# Mutating a minibinder against ribosomal protein eS24

The target is small ribosomal subunit protein eS24 from Thermofilum.

Target sequence: MQSARSDVKVSMVSDRLNRLIGRREVRIAVEHPGTGTPSRKEIAERVKALLNLTERHVIIVKKILTEYGLGRSNVLVHIYDEVERAKRFEPVHLLKKHGLTEAASSGSTQG

Starting binder: GEEDEEGWKYLKKFLKKLAKEIEEVKVDDNEEVEPQDVLDLVESLYEKDPEIRKKLGGNAEKTYKEIKKIIEESKNLAELKRALKKMFQ

Backbone model:
Amino acid sequence: MQSARSDVKVSMVSDRLNRLIGRREVRIAVEHPGTGTPSRKEIAERVKALLNLTERHVIIVKKILTEYGLGRSNVLVHIYDEVERAKRFEPVHLLKKHGLTEAASSGSTQG
Amino acid sequence: GEEDEEGWKYLKKFLKKLAKEIEEVKVDDNEEVEPQDVLDLVESLYEKDPEIRKKLGGNAEKTYKEIKKIIEESKNLAELKRALKKMFQ
Repeated sequence: MQSARSDVKVSMVSDRLNRLIGRREVRIAVEHPGTGTPSRKEIAERVKALLNLTERHVIIVKKILTEYGLGRSNVLVHIYDEVERAKRFEPVHLLKKHGLTEAASSGSTQG
Repeated sequence: GEEDEEGWKYLKKFLKKLAKEIEEVKVDDNEEVEPQDVLDLVESLYEKDPEIRKKLGGNAEKTYKEIKKIIEESKNLAELKRALKKMFQ
């Protein structure tokens, strides 16, 4: 958890559970007037607070679309109950951005 | 020609992976399946292996449309599983 800026507002746009994947798919609006787009880390911390998530949840900030000039971003977030589901369905580059690949595969697979 | 044969190979590989993921779902077979959930699964599998989508080429668009049609026509998970098996035979 890192500091959250008080001038940034996060609100829920949609929240749905994809039972085929075992993934909560959440869209939020982030208002950050006068500032740049919040980092994926800042967004994840705000989502964790907004949805009362615990350390067991895996939060992947999937997509950030900023409305330049409005200080507003639309964010798609994927939330899993366990890291193995996230590793199964998320691309490696997103897993790396969220610190989920450092020890798991080591790149030493025989293929 | 030969790119089409390669695309067909990757289509079968993709449909097999999709069918496997759906078979492993612990949801009751008579549960309704939201079309968007299946489409999101398809997109997630494409993102996991972007070469599959690229190698499908124009077949990817046709496949996506057929999957969407099957999803809209399926009442539950059992019907979806059955319909997907027919696609890669």

Nothing here was measured in a laboratory: the structures and all effects on binding are a model's predictions.

## Helix 2 and the flanking salt bridges

The first mutant combined E21A, E24Q, D37T and E47M. In the starting design, which served as the reference, E21 and E24 in helix 1 formed salt bridges with target R88, and E21 also lay against target F89. In helix 2, D37 paired with target R16, hydrogen-bonded to the N18 backbone and touched L20, while E47 paired with target K62.

The predicted effect was strongly negative, and the model could not place the binder reliably. Removing so many acids that faced basic residues was a plausible cause, although no single loss could be blamed.

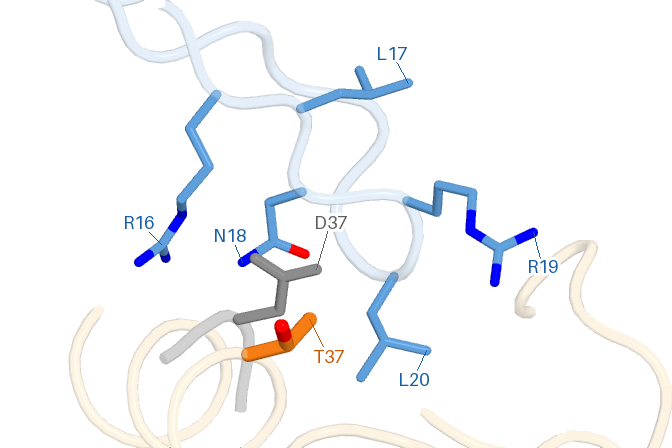
D37T beside target R16 to L20, with the old side chain in gray, the new one in orange and target residues in blue. In every panel, a dashed line is a polar contact in that particular model; the description keeps to bonds found in a majority of the models.

Next came V25I, D37E and K48Y. The binder's loop residue V25 rested on target L20, and D37 held target R16 and N18. K48, in helix 2, hydrogen-bonded to the backbone of target K87 and E90 and leaned on R88.

This mutant scored below the reference. I25 still met L20, E37 kept the N18 bond but turned from R16 to R19, and Y48 lay against target R88, F89 and E90. Losing the lysine's hydrogen bonds need not have been the cause, and these contacts offered no clear explanation.

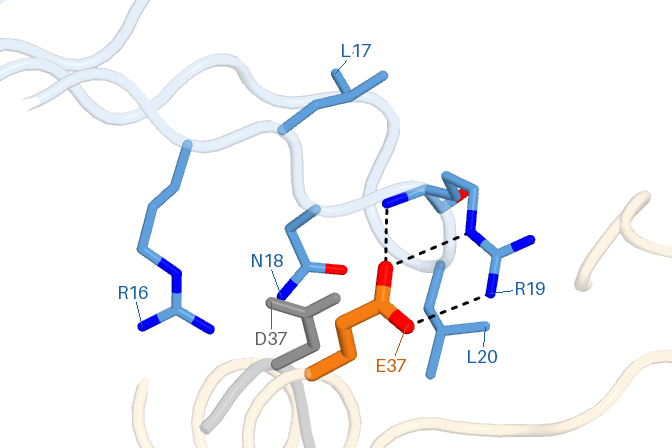
D37E with target residues R16 to L20.

V25M, E31D and D37V altered the loop's contact with target L20, the salt bridge from loop residue E31 to target R19, and the acid facing target R16. The result fell far below the reference, with no dependable binding geometry. A shorter acid at 31 may have struggled to reach R19, and valine, which branches at its beta carbon, tends to suit helices poorly.

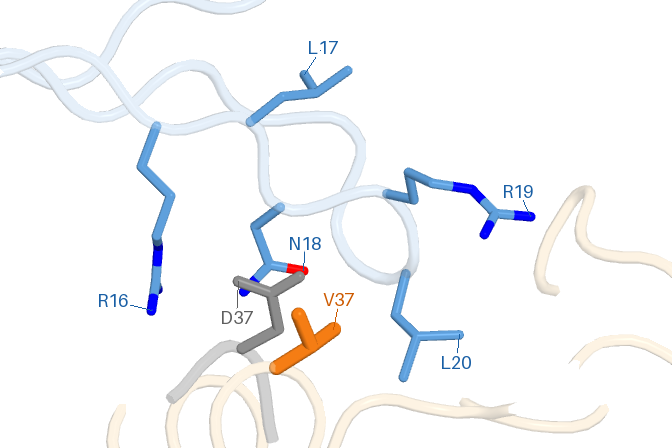
D37V near target R16, N18 and L20.

In E21R, D40N and L41H, the first mutation replaced a partner of target R88. The other two lay in helix 2, where D40 paired with target R16 while sitting near the like-charged E25, and L41 packed against target I21 and F89.

The predicted effect was heavily negative, leaving the binder's placement uncertain. Arginine could have repelled R88, and histidine was probably too polar for the leucine's hydrophobic site.

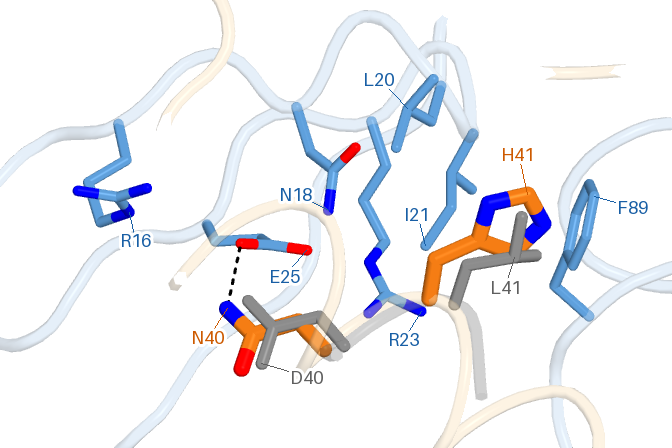
D40N and L41H among target residues including R16, I21, E25 and F89.

Q36D, D37Y, D40Y and L41R all fell in helix 2. Q36 had only grazed target R16, D37 and D40 had both paired with it, and L41 had covered target I21 and F89. The mutant scored far below the reference and yielded no trustworthy complex. A charge on that hydrophobic patch was a likely liability, perhaps compounded by losing the R16 salt bridges.

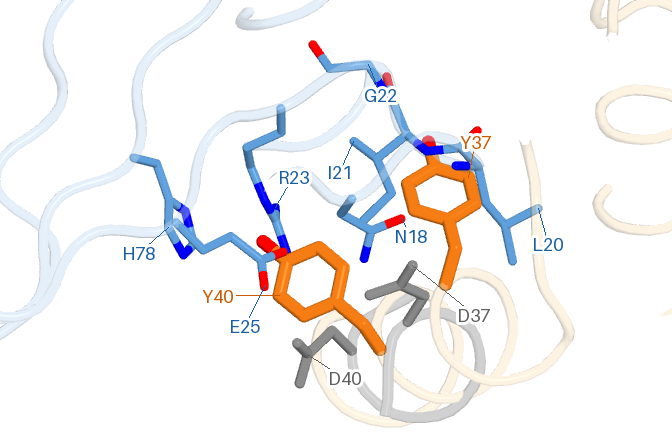
D40Y and D37Y, overlaid on the reference pose, near target N18, L20, R23 and E25.

Another mutant brought together D37E, K48A, R53Q and N59Y. D37 engaged target R16, N18 and L20, and K48 bonded to the backbone of target K87 and E90. R53 in helix 3 and N59 in helix 4 had no lasting target contact.

The predicted effect was positive, and all four mutations entered the new reference. E37 hydrogen-bonded to the backbone of target N18 and R19, and A48 sat against target F89 and E90, while Q53 and Y59 stayed clear. Binder E21 gained a salt bridge to target R85 and L41 reached target L20, though neither 37 nor 40 paired with R16 any longer. The small alanine may have let the helix settle differently. D37E had also appeared in a poorer mutant, so it could not be credited alone.

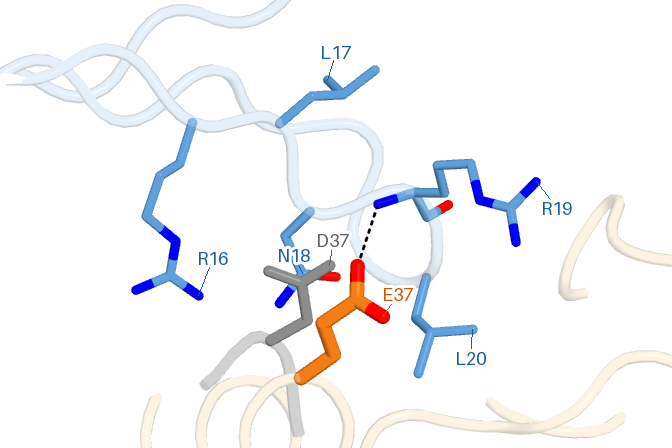
D37E alongside target N18, R19 and L20.

## The patch formed by target L20, I21 and F89

K13R, V27E, E31Q and L41K were applied to this reference. K13 in helix 1 made no regular target contact, V27 and E31 in the loop met target R19 through packing and charge respectively, and L41 touched target L20, I21 and F89.

A large negative effect was predicted, with no convincing docked structure. Burying a lysine costs its hydration, and glutamine could not replace the salt bridge at 31, so either might have contributed.

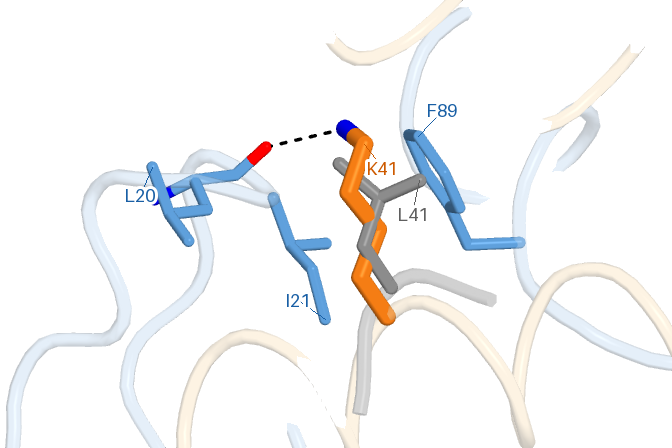
L41K facing target L20, I21 and F89.

The set V27Q, L41Q, E47Q and P50D changed the valine against target R19, the leucine on the hydrophobic patch, the partner of target K62 and a helix 3 proline without steady target contact. It too scored far below the reference, its position unresolved. Glutamine is uncharged, which hinted that polarity alone might be unwelcome at 41, although the K62 pairing was removed as well.

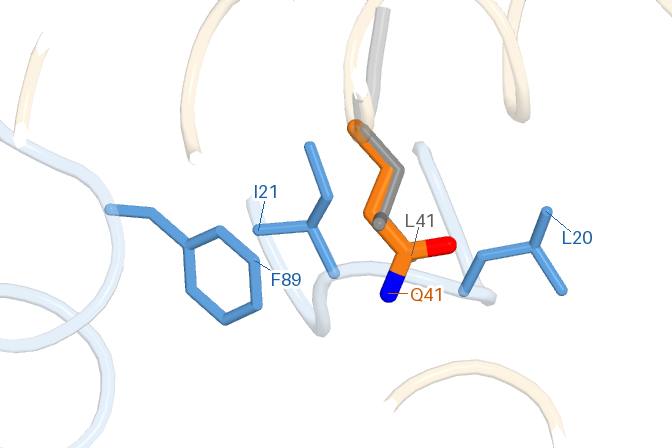
L41Q facing target L20, I21 and F89.

E37I, L41Q, E47R and A48E ran along helix 2. E37 had bonded to the backbone of target N18 and R19, L41 had covered the patch, E47 had paired with target K62, and A48 had touched target F89 and E90.

The predicted effect was sharply negative, and no reliable pose emerged. Besides making 41 polar, this mutant risked repulsion between R47 and target K62, and between E48 and target E90.

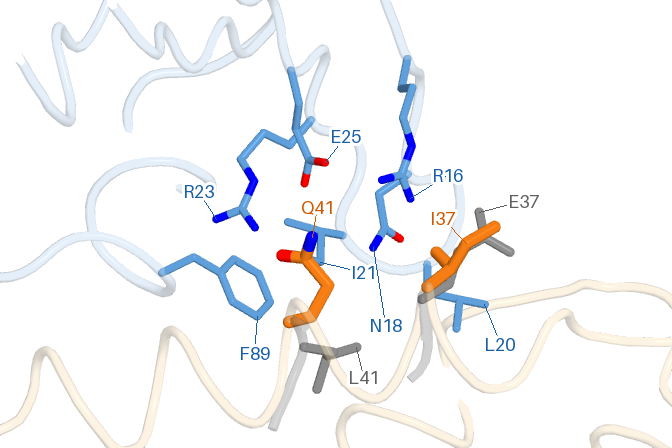
L41Q and E37I, overlaid on the reference pose, with target residues including N18, L20, I21 and F89.

Of the residues changed by I22L, V38A and K69S, only V38 in helix 2 packed against the target, at L20. I22 in helix 1 and K69 in helix 4 had no persistent contact with it.

This mutant scored above the reference and replaced it, carrying all three mutations forward. A38 only brushed L20, binder L41 lost its L20 contact, and L22 and S69 remained off the interface. The contacts did not explain the gain. Alanine favors helices more than valine does, so the benefit may have arisen within the binder.

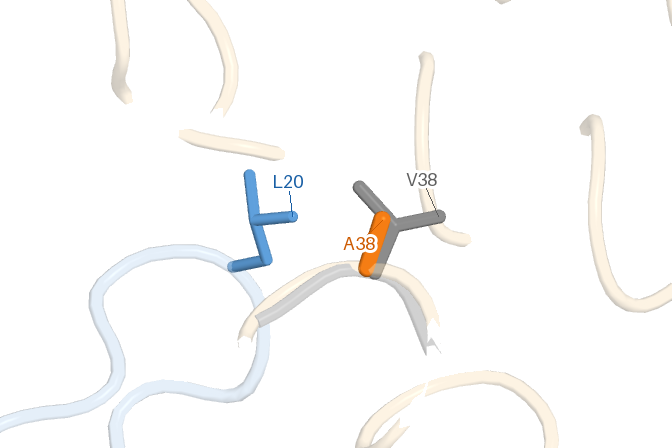
V38A next to target L20.

## The edges at target R19, R85 and R88

E21D, E31R and S44P followed. E21 paired with target R85 and R88, E31 paired with target R19, and S44 in helix 2 hydrogen-bonded to target R23 while touching F89. The outcome lay far below the reference, and the model found no credible placement. Proline probably disturbed the helix and could not supply serine's hydroxyl, while R31 would have set like charges together.

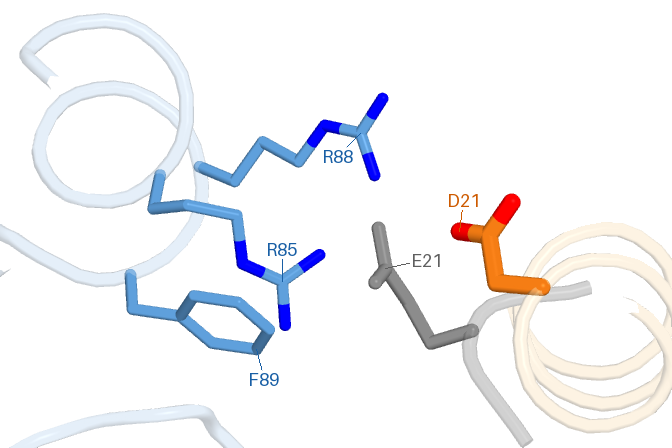
E21D, overlaid on the reference pose, near target R85, R88 and F89.

E21Y, E32N and E37F replaced the acid bridging target R85 and R88, a loop residue that skimmed target R19, and the glutamate against target N18 and L20.

The predicted effect was about neutral, so the reference stayed. Y21 hydrogen-bonded to target R85 and the L20 backbone and packed against L20, R88 and F89. N32 made no stable contact, and F37 lay along target R16, L17 and N18, keeping the N18 backbone bond. Aromatic packing apparently offset the lost salt bridges, and position 37 did not require an acid.

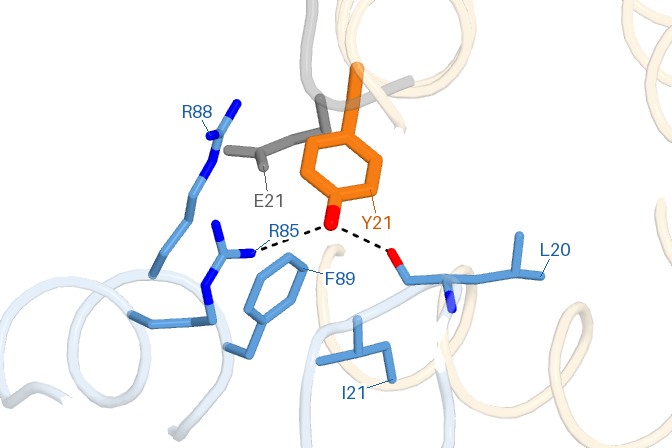
E21Y among target L20, I21, R85, R88 and F89.

With V25P, E31K and A38L, the binder changed two residues beside target L20, one packed against it and one scarcely touching, along with the partner of target R19. The predicted effect was strongly negative. L38 did pack against L20, but P25 lost it, K31 sat close to the like-charged R19, and binder V27 no longer met R19. Repulsion and an altered backbone probably loosened the loop's hold.

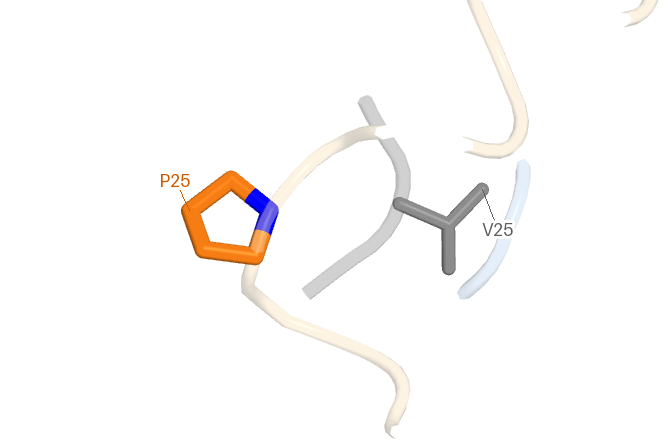
V25P, with the reference binder overlaid on the new pose and no target residue near enough to draw.

E21K, E32R, E47G and A48R removed the acids paired with target R85, R88 and K62, the faint contact from 32 to target R19, and the alanine against target F89.

The mutant scored well below the reference, by a large margin. K21 lay near the like-charged R88, and R32 and G47 made no lasting contact. R48 hydrogen-bonded to the backbone of target K87 and E90, much as the original lysine had, while binder L22 reached target L20 and E37 bonded to the R19 backbone. These additions seemingly could not offset the loss of charge complementarity.

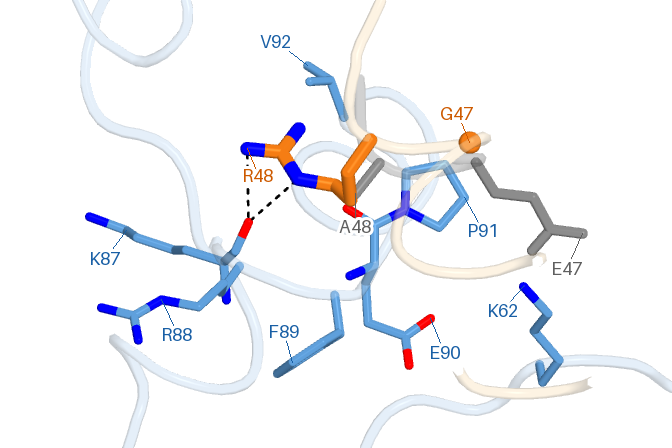
A48R and E47G near target K62 and K87 to V92.

## Helix 2 between target N18 and K62

E24A, E37M and L41M changed a partner of target R88, the residue against target N18 and L20, and the leucine on target I21 and F89. This mutant scored roughly level with the reference and was not adopted. A24 lost its contact, M37 preserved the packing and N18 backbone bond, and M41 touched target L20, I21 and F89. Methionine presumably supplied the nonpolar surface needed at 41, and the E24 salt bridge appeared dispensable in this combination.

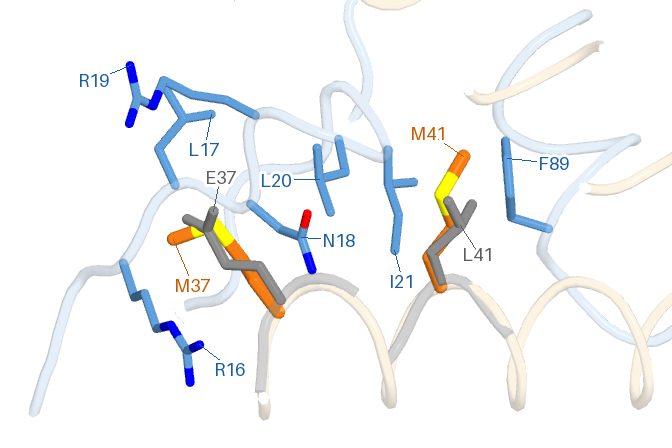
E37M and L41M beside target R16 to I21 and F89.

E31D, E37V, L45Y and E47N altered the partners of target R19 and K62, the residue against target N18, and a helix 2 leucine packed against target F89. The predicted effect was severely negative, without a reliable complex. Both salt bridges were at risk, valine may have strained the helix, and tyrosine may have crowded F89.

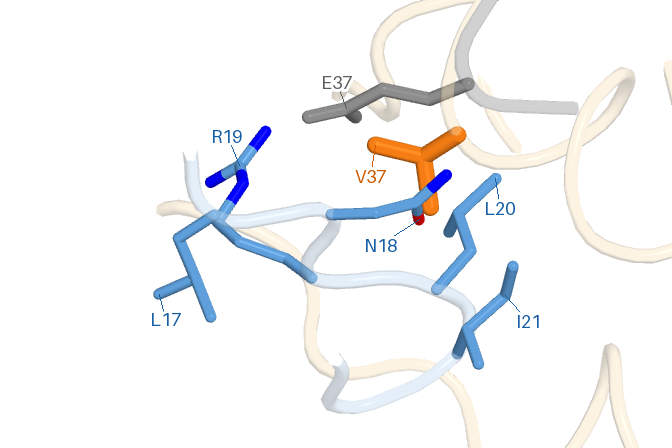
E37V, overlaid on the reference pose, beside target L17 to I21.

## The interface as a whole

The best design carried I22L, D37E, V38A, K48A, R53Q, N59Y and K69S. It scored far above the starting binder, with a confidently predicted interface.

Final binder: GEEDEEGWKYLKKFLKKLAKELEEVKVDDNEEVEPQEALDLVESLYEADPEIQKKLGGYAEKTYKEIKSIIEESKNLAELKRALKKMFQ

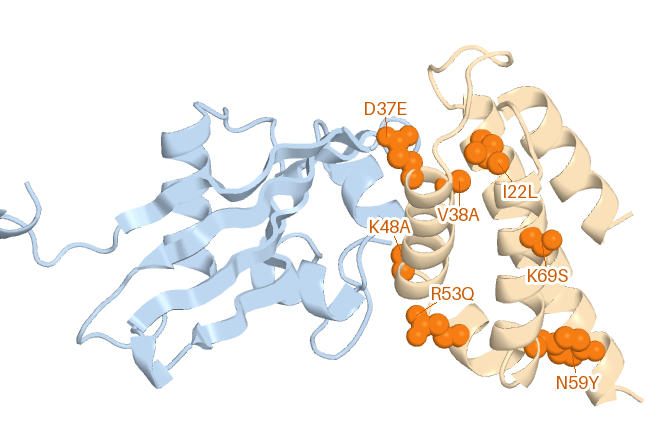
The final complex, with the target in pale blue, the binder in pale orange and the side chains that differ from the start as orange spheres.

Because mutations always came in groups, the lesson for any one position remained an inference. The predictions favored a hydrophobic center: leucine or methionine at binder 41 against target I21 and F89, with L45 and a small A48 beside F89. Binder S44 reached target R23, and the loop valines at 25 and 27 met target L20 and R19.

Around that center, the predictions favored acids facing the target's basic residues. Every mutant that changed binder E31, opposite R19, or E47, opposite K62, scored far below its reference. Binder 21 suited glutamate or tyrosine against target R85, R88 and F89, whereas E24 seemed less important. Position 37 accepted glutamate, methionine or phenylalanine, each keeping the bond to the target's N18 backbone.

The choices to avoid, on these predictions, were polar or charged residues at binder 41, positive charges at 21, 31 or 47, beta-branched residues at 37, and proline at 25 or 44.